# Mutating an antibody Fv against a putative acyltransferase

The target is a putative acyltransferase from the Terrabacteria group.

Target sequence: MMIRPARVEDIPKMCNLMFQLTQHEISHRDMENRLNFVNESPFDFLYVCEEKSNIVGVLGFRIRENIEEVSKYGEISVIVVDLENRGKGIGRYLMNYAEQLAKEHGCVGTWLVSGFGREEEAHKFYKQLGYEITGYRFVKRN

Starting Fv, numbered sequentially along each chain: VH: QITLKESGPTLVKPTQTLTLTCTVSGFSLTDYGVNWIRQPPGKALEWLGVIKQKGTKNYNAAFMSRLTITKDNSKNQVVLTMNNMDPVDTATYYCARALGAIALTPIAYWGQGTLVTVSS VL: DIQMTQSPSSLSASVGDRVTITCKASQDINNNLAWYQQKPGKAPKLLIYDASSRYTGVPDRFSGSGYGTDFTFTISSLQPEDIATYFCQQYYNLPLTFGQGTKLEIK

The two are predicted to dock like this:
Amino acid sequence: MMIRPARVEDIPKMCNLMFQLTQHEISHRDMENRLNFVNESPFDFLYVCEEKSNIVGVLGFRIRENIEEVSKYGEISVIVVDLENRGKGIGRYLMNYAEQLAKEHGCVGTWLVSGFGREEEAHKFYKQLGYEITGYRFVKRN
Amino acid sequence: QITLKESGPTLVKPTQTLTLTCTVSGFSLTDYGVNWIRQPPGKALEWLGVIKQKGTKNYNAAFMSRLTITKDNSKNQVVLTMNNMDPVDTATYYCARALGAIALTPIAYWGQGTLVTVSS
Amino acid sequence: DIQMTQSPSSLSASVGDRVTITCKASQDINNNLAWYQQKPGKAPKLLIYDASSRYTGVPDRFSGSGYGTDFTFTISSLQPEDIATYFCQQYYNLPLTFGQGTKLEIK
């Protein structure tokens, strides 16, 4: 099991995993545009978890500079494990990778947003990894 | 095939600046960082620093004041510059890539190394 | 900085012997530890990573164990080609730091 940067060849499986996560389809072209954005960004990272040449997970990560103090956080912007590969510790493996990435960039911690639709199971997972709920995200759609 | 190769002078006088070039093949510098590591004769390896995929750097604090690492992604080259060389800086210098894309993973791919002697 | 203390500093053993080398970290590093083999005049070769995982192409006789601060590297049956210096490396925090090495010789 190995985590590596996402590549153009991973796009079909990444699209499948995004559908598993969001229940919305994303085209191969739109995913390629996202990969190009990540490749050009100094603050955005996109990784896949590979097992025996199969993509079994995706991790998106962003470095978030704070304005209110001289510090930064690592944001886990996407995390998904293939449904057929759950229960193998892949989620913990991806979380550890993100935390190491945050540490080496001088981040003071790692954070993420977990939606209410993934309720108690997702929150239990993150709490077991040492995460705490510290606030609310307010959203206004256009 | 992943390869790294160090090139540059093998003899440097005290107070001079050392410049070493690492030429890489088999991976992109936009995907993986490159470490510089040295080994004084008969002594333990010393990590000098890393330049990462996005171009950010981490330096060992012990060398930070005189160390610069740069890269040119299109030329597949990473350059180490170390100012004010001293005879204690005599060592074999390696460039190396980690197993993963982050710096906090094991070092899997090593150049052959180049011995740099600092003497008058 | 995390100090890696390795023992013994040197070791003599016979072909076929079981060889054990230890590495102690100055703080908890979870399993973020690698073992390397280095022959004279050559670059290090990665043998073990994540304390116990064998790198690609590494023979079964090489193994590692440990978690936290205390780690063990084992060669189950020493071969003549195993003459080398062996050392550990932590990758839990920067700077990356290495053990002083164990020089392994054949009796």

All structures and changes in binding here come from computation, not measurement.

## VH K to I at position 54

Is K to I at VH position 54 a gain-of-affinity mutation?

Prediction: No, computed affinity falls sharply.

In the starting design, our first reference, VH K54 hydrogen-bonds to the backbone of target V38, S41 and D44 and rests against S41, P42 and F45. The candidate yields no reliable bound structure. Isoleucine's side chain cannot donate hydrogen bonds, which may explain the loss.

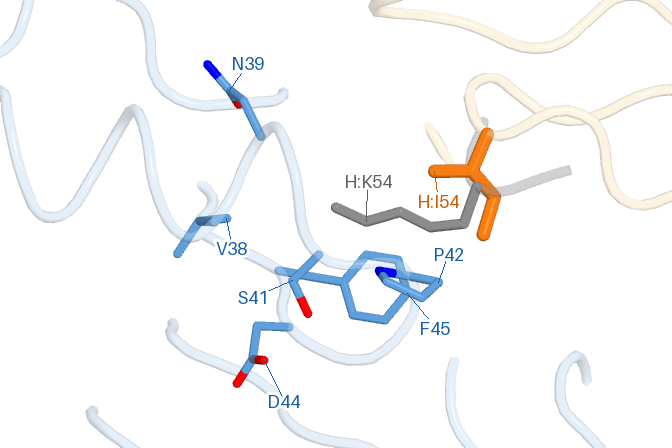
VH K to I at position 54, with the old side chain gray, the new one orange, and target V38, S41, P42, D44 and F45 blue. Only one of the repeated predictions is pictured each time, with dashes for its possible hydrogen bonds; a bond that most other predictions lack is treated as absent in the text.

## VH I to K at position 102, VL L to Y at position 94

With I to K at VH position 102 and L to Y at VL position 94, would the Fv lose grip?

Prediction: Yes, its modelled grip loosens greatly.

VH I102 nestles among target Y97, Q100, L101 and E104, while VL L94 only grazes E104. The candidate cannot be placed with confidence. Burying a charge in that partly hydrophobic patch is plausibly costly, but neither mutation is isolated.

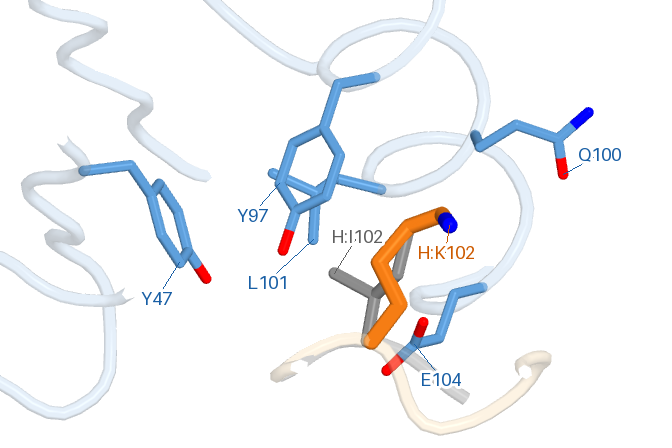
VH I to K at position 102, with target Y97, Q100, L101 and E104.

## VL L to K at position 94

Is the candidate with L to K at VL position 94 a poorer binder than the reference?

Prediction: No, it is expected to bind about equally well.

Lysine replaces a glancing contact with a hydrogen bond to the backbone of target E104. Meanwhile, VH N58 loses its bond to that backbone, and VH L104 loses its packing against target Q100 and K103. These changes may cancel, and the reference stays.

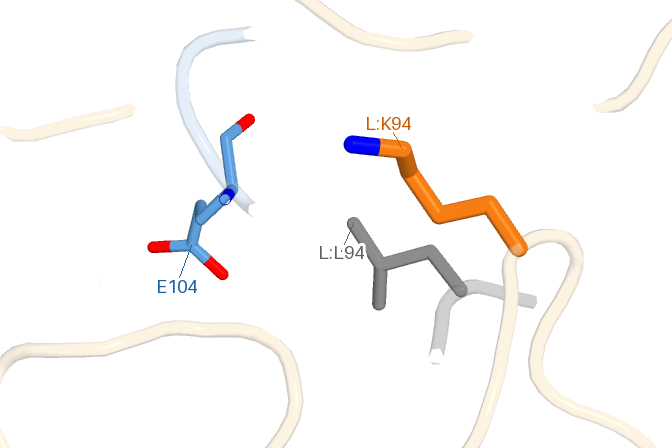
VL L to K at position 94, with target E104.

## VH K to L at position 52

Should K to L at VH position 52 be considered a downgrade from the reference?

Prediction: No, it is essentially a lateral move.

VH K52 hydrogen-bonds to the backbone of target E104 and leans on H105. Leucine gives up the bond but packs against both residues. VH T56 also meets H105, while VH L104 stops packing against E104. New packing seems to offset the losses, and the mutation is not kept.

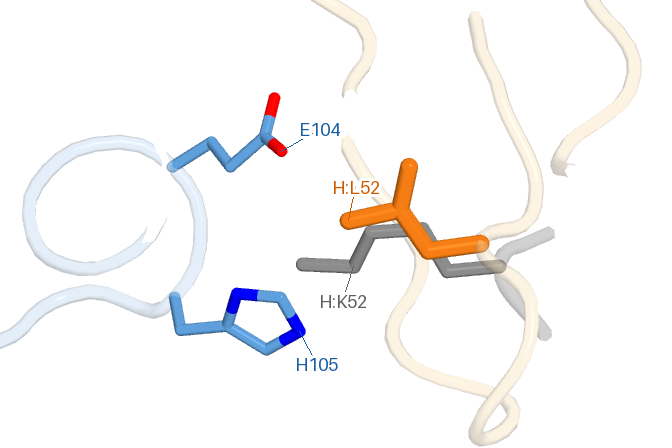
VH K to L at position 52, with target E104 and H105.

## VH G to L at position 100

What is the effect on binding of G to L at VH position 100?

Prediction: Positive.

Glycine, lacking a side chain, scarcely reaches target Y97. Leucine lies against both M2 and Y97, and VH K52 and A103 gain packing against target E104. Covering more hydrophobic surface probably helps outweigh the loss of VH L104's backbone bond and packing with E104. This candidate becomes the reference.

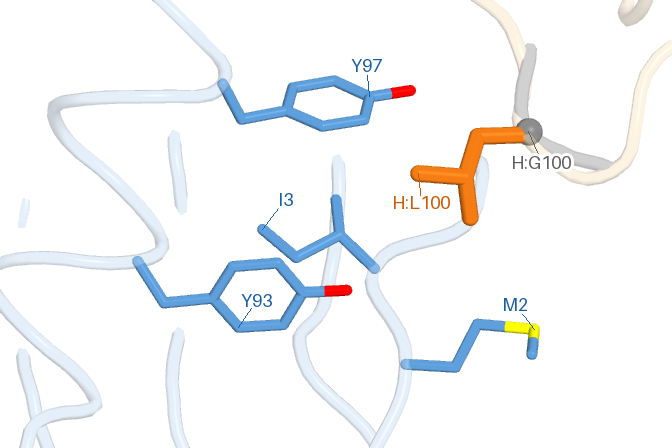
VH G to L at position 100, with target M2, I3, Y93 and Y97.

## VL N to Y at position 32, VL Y to D at position 92

Do N to Y at VL position 32 and Y to D at VL position 92 bring a gain of affinity?

Prediction: Yes, computed affinity improves.

VL Y32 packs against target Q100, which asparagine only brushes. VL D92 keeps the backbone hydrogen bond to target K103 and adds a salt bridge with it. VH L104 gains backbone bonds to target Q100 and E104, though VL N93 loses its bond to K103. Both aromatic packing and charge pairing could contribute, so neither mutation takes sole credit. Both join the reference.

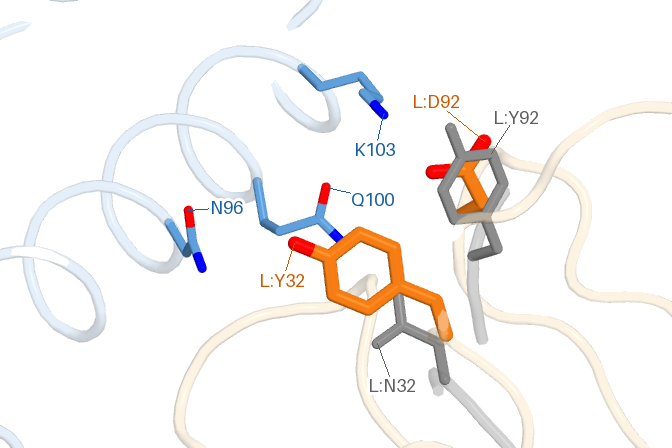
VL N to Y at position 32 and Y to D at position 92, with target N96, Q100 and K103.

## VH K to L at position 52, VL L to F at position 94

If we make K to L at VH position 52 and L to F at VL position 94, does the Fv lose grip?

Prediction: Yes, its modelled grip loosens.

In this reference, VH K52 hydrogen-bonds to target H105 as well as the E104 backbone, and leucine offers only packing in return. VL F94 contacts E104 as L94 does. Target Q100 loses packing from VH L104 and a backbone bond from VL Y91. The lysine may now matter more, or the mutations may combine poorly. Neither is kept.

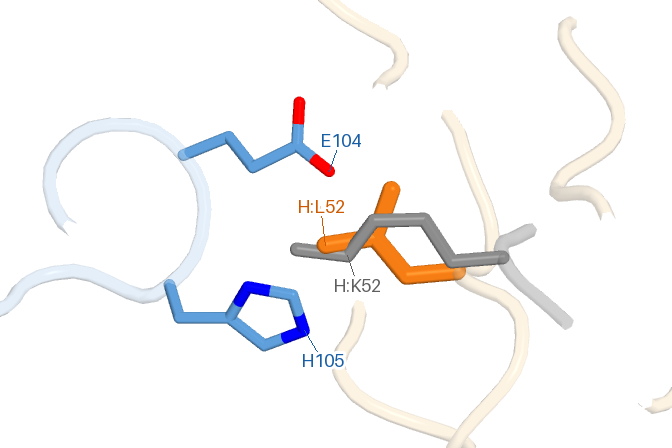
VH K to L at position 52, with target E104 and H105.

## VH K to R at position 54

Does K to R at VH position 54 make a poorer binder than the reference?

Prediction: Yes, a far poorer binder is expected.

Arginine retains the charge and the bonds to the backbone of target V38, S41 and D44, yet stops packing against S41 and P42. VH D31 and Y32 lose contact with target P5, and VH K52 trades its bond to the E104 backbone for a salt bridge. Since isoleucine also fares badly, this site appears to need lysine's shape as well as its charge.

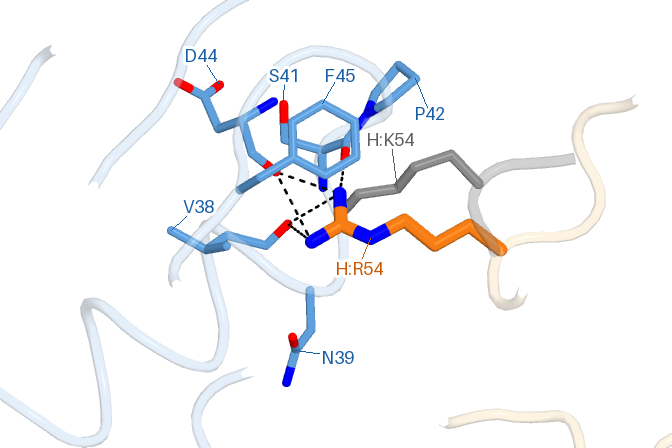
VH K to R at position 54, with target V38, S41, P42, D44 and F45.

## VL L to F at position 94

Is L to F at VL position 94, by itself, a downgrade from the reference?

Prediction: No, it amounts to a sideways step.

Either side chain rests against target E104, although VH A103 loses its packing there. The reference is unchanged. This suggests that the earlier paired loss comes from VH L52, alone or in combination with VL F94.

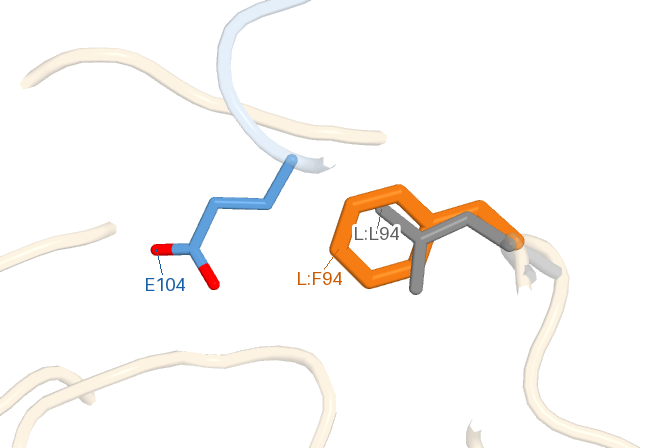
VL L to F at position 94, with target E104.

## VH A to P at position 103, VL Y to F at position 55

What is the effect on binding of A to P at VH position 103 with Y to F at VL position 55?

Prediction: Strongly negative.

VH A103 packs against target E104 and bonds to it through its own backbone, whereas VL Y55 makes no lasting target contact. No trustworthy complex emerges for the candidate. Proline lacks an amide hydrogen and constrains the loop, making it the likelier cause, though the VL mutation cannot be excluded.

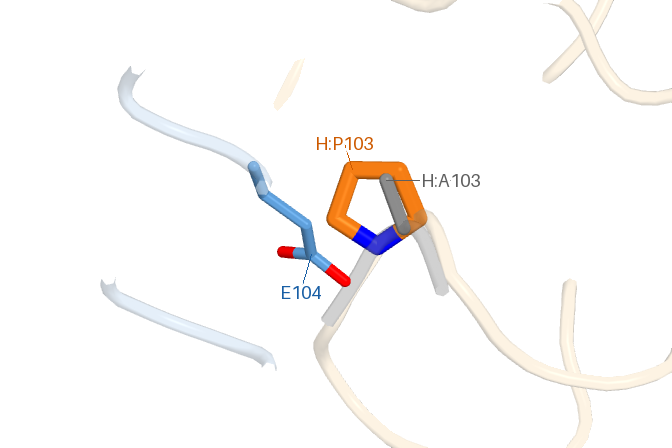
VH A to P at position 103, with target E104.

## VH Q to S at position 53

Is Q to S at VH position 53 a gain-of-affinity mutation?

Prediction: Yes, modelled affinity rises.

VH Q53 lies against target F45, while the smaller serine makes no persistent contact. The contacts do not explain the gain. Serine is carried into the reference.

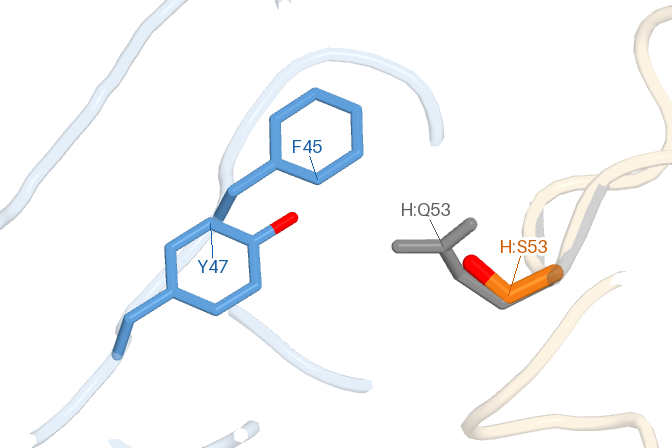
VH Q to S at position 53, with target F45 and Y47.

## VH A to G at position 103, VL D to G at position 92

Would A to G at VH position 103 with D to G at VL position 92 loosen the Fv's grip?

Prediction: Yes, its computed grip becomes much weaker.

The candidate has no dependable binding arrangement. Glycines remove the methyl group of VH A103, next to target E104, and the carboxylate of VL D92, which pairs with target K103. They may also make both loops floppier. Either mutation could be responsible, and both are dropped.

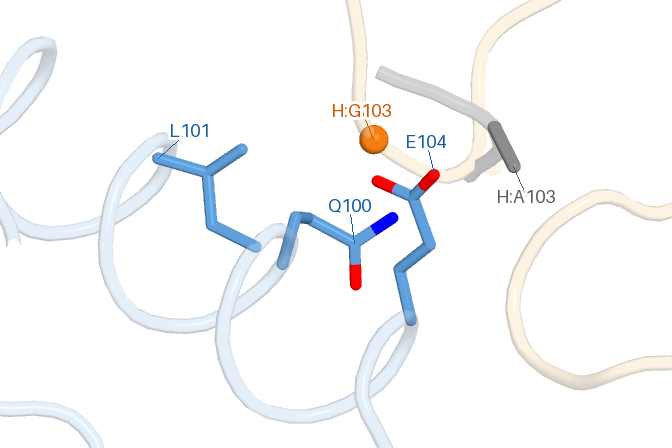
VH A to G at position 103, with target Q100, L101 and E104.

## VH A to S at position 103, VL Y to W at position 32

Is the candidate with A to S at VH position 103 and Y to W at VL position 32 a poorer binder than the reference?

Prediction: Yes, it is expected to bind less well.

Serine keeps alanine's contacts with target E104 and adds a hydrogen bond. Tryptophan keeps tyrosine's packing against target Q100 and also reaches N96. These added contacts leave the decline unexplained, and the reference stands.

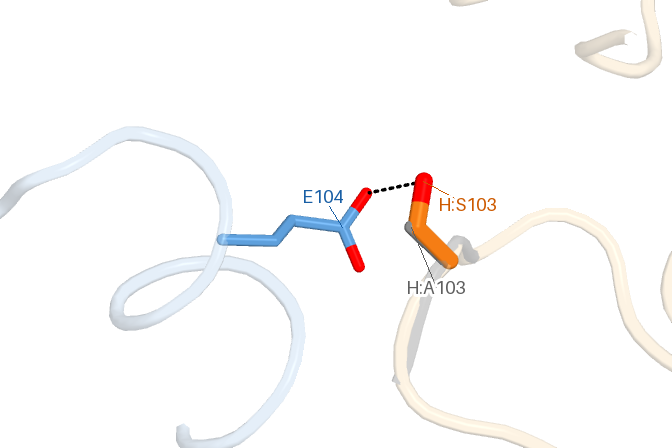
VH A to S at position 103, with target E104.

## VH A to G at position 101, VL L to Y at position 94

Should A to G at VH position 101 with L to Y at VL position 94 count as a downgrade from the reference?

Prediction: Yes, a large one.

VH A101 sits against target P5, and VL L94 against target E104, but their replacements only skim those residues. VH K52 also loses its packing with target H105, and VH N58 its bond to the E104 backbone. The interface seems to loosen broadly, though the cause cannot be pinned on one mutation.

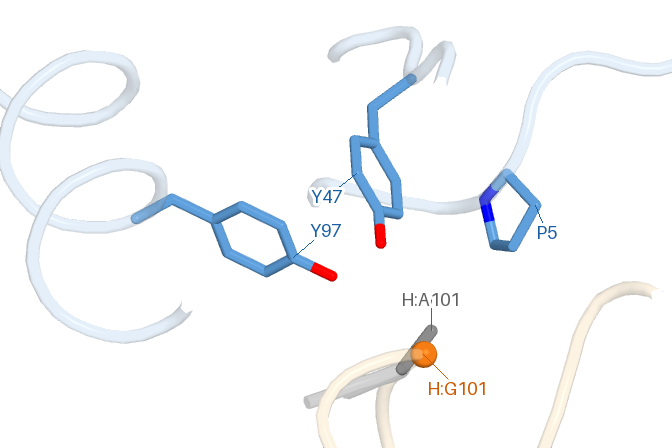
VH A to G at position 101, with target P5, Y47 and Y97.

## What this target wants from a binder

The best design carries Q to S at position 53 and G to L at position 100 in VH, plus N to Y at position 32 and Y to D at position 92 in VL. It is predicted to bind far better than the start, with a confidently modelled interface.

Final Fv: VH: QITLKESGPTLVKPTQTLTLTCTVSGFSLTDYGVNWIRQPPGKALEWLGVIKSKGTKNYNAAFMSRLTITKDNSKNQVVLTMNNMDPVDTATYYCARALLAIALTPIAYWGQGTLVTVSS VL: DIQMTQSPSSLSASVGDRVTITCKASQDINNYLAWYQQKPGKAPKLLIYDASSRYTGVPDRFSGSGYGTDFTFTISSLQPEDIATYFCQQYDNLPLTFGQGTKLEIK

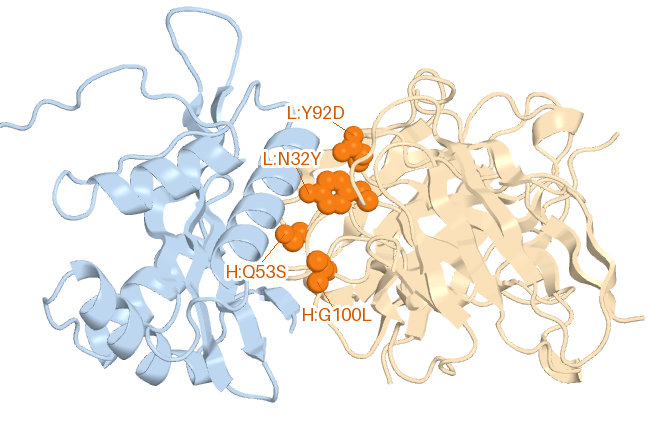
The whole final complex, with the target pale blue, the binder pale orange, and side chains that differ from the start as orange spheres.

The predictions favor lysine at VH 54, bonding to the backbone in and around the target's S41 loop. They also favor a hydrophobic CDR-H3: VH L100 on target Y97, VH A101 on P5, and VH I102, A103 and L104 along the helix bearing Q100 and E104. VH K52 and N58 add hydrogen bonds to the E104 backbone, and serine is preferred to glutamine at VH 53. In VL, the favored pair is Y32 against target Q100 and an acidic D92 beside target K103, while position 94 tolerates leucine, lysine or phenylalanine.

The predictions argue against replacing VH K54, even with arginine. Less certainly, because these mutations come in pairs, they discourage lysine at VH 102, proline, glycine or serine at VH 103, glycine at VH 101 or VL 92, tryptophan at VL 32, and tyrosine at VL 94.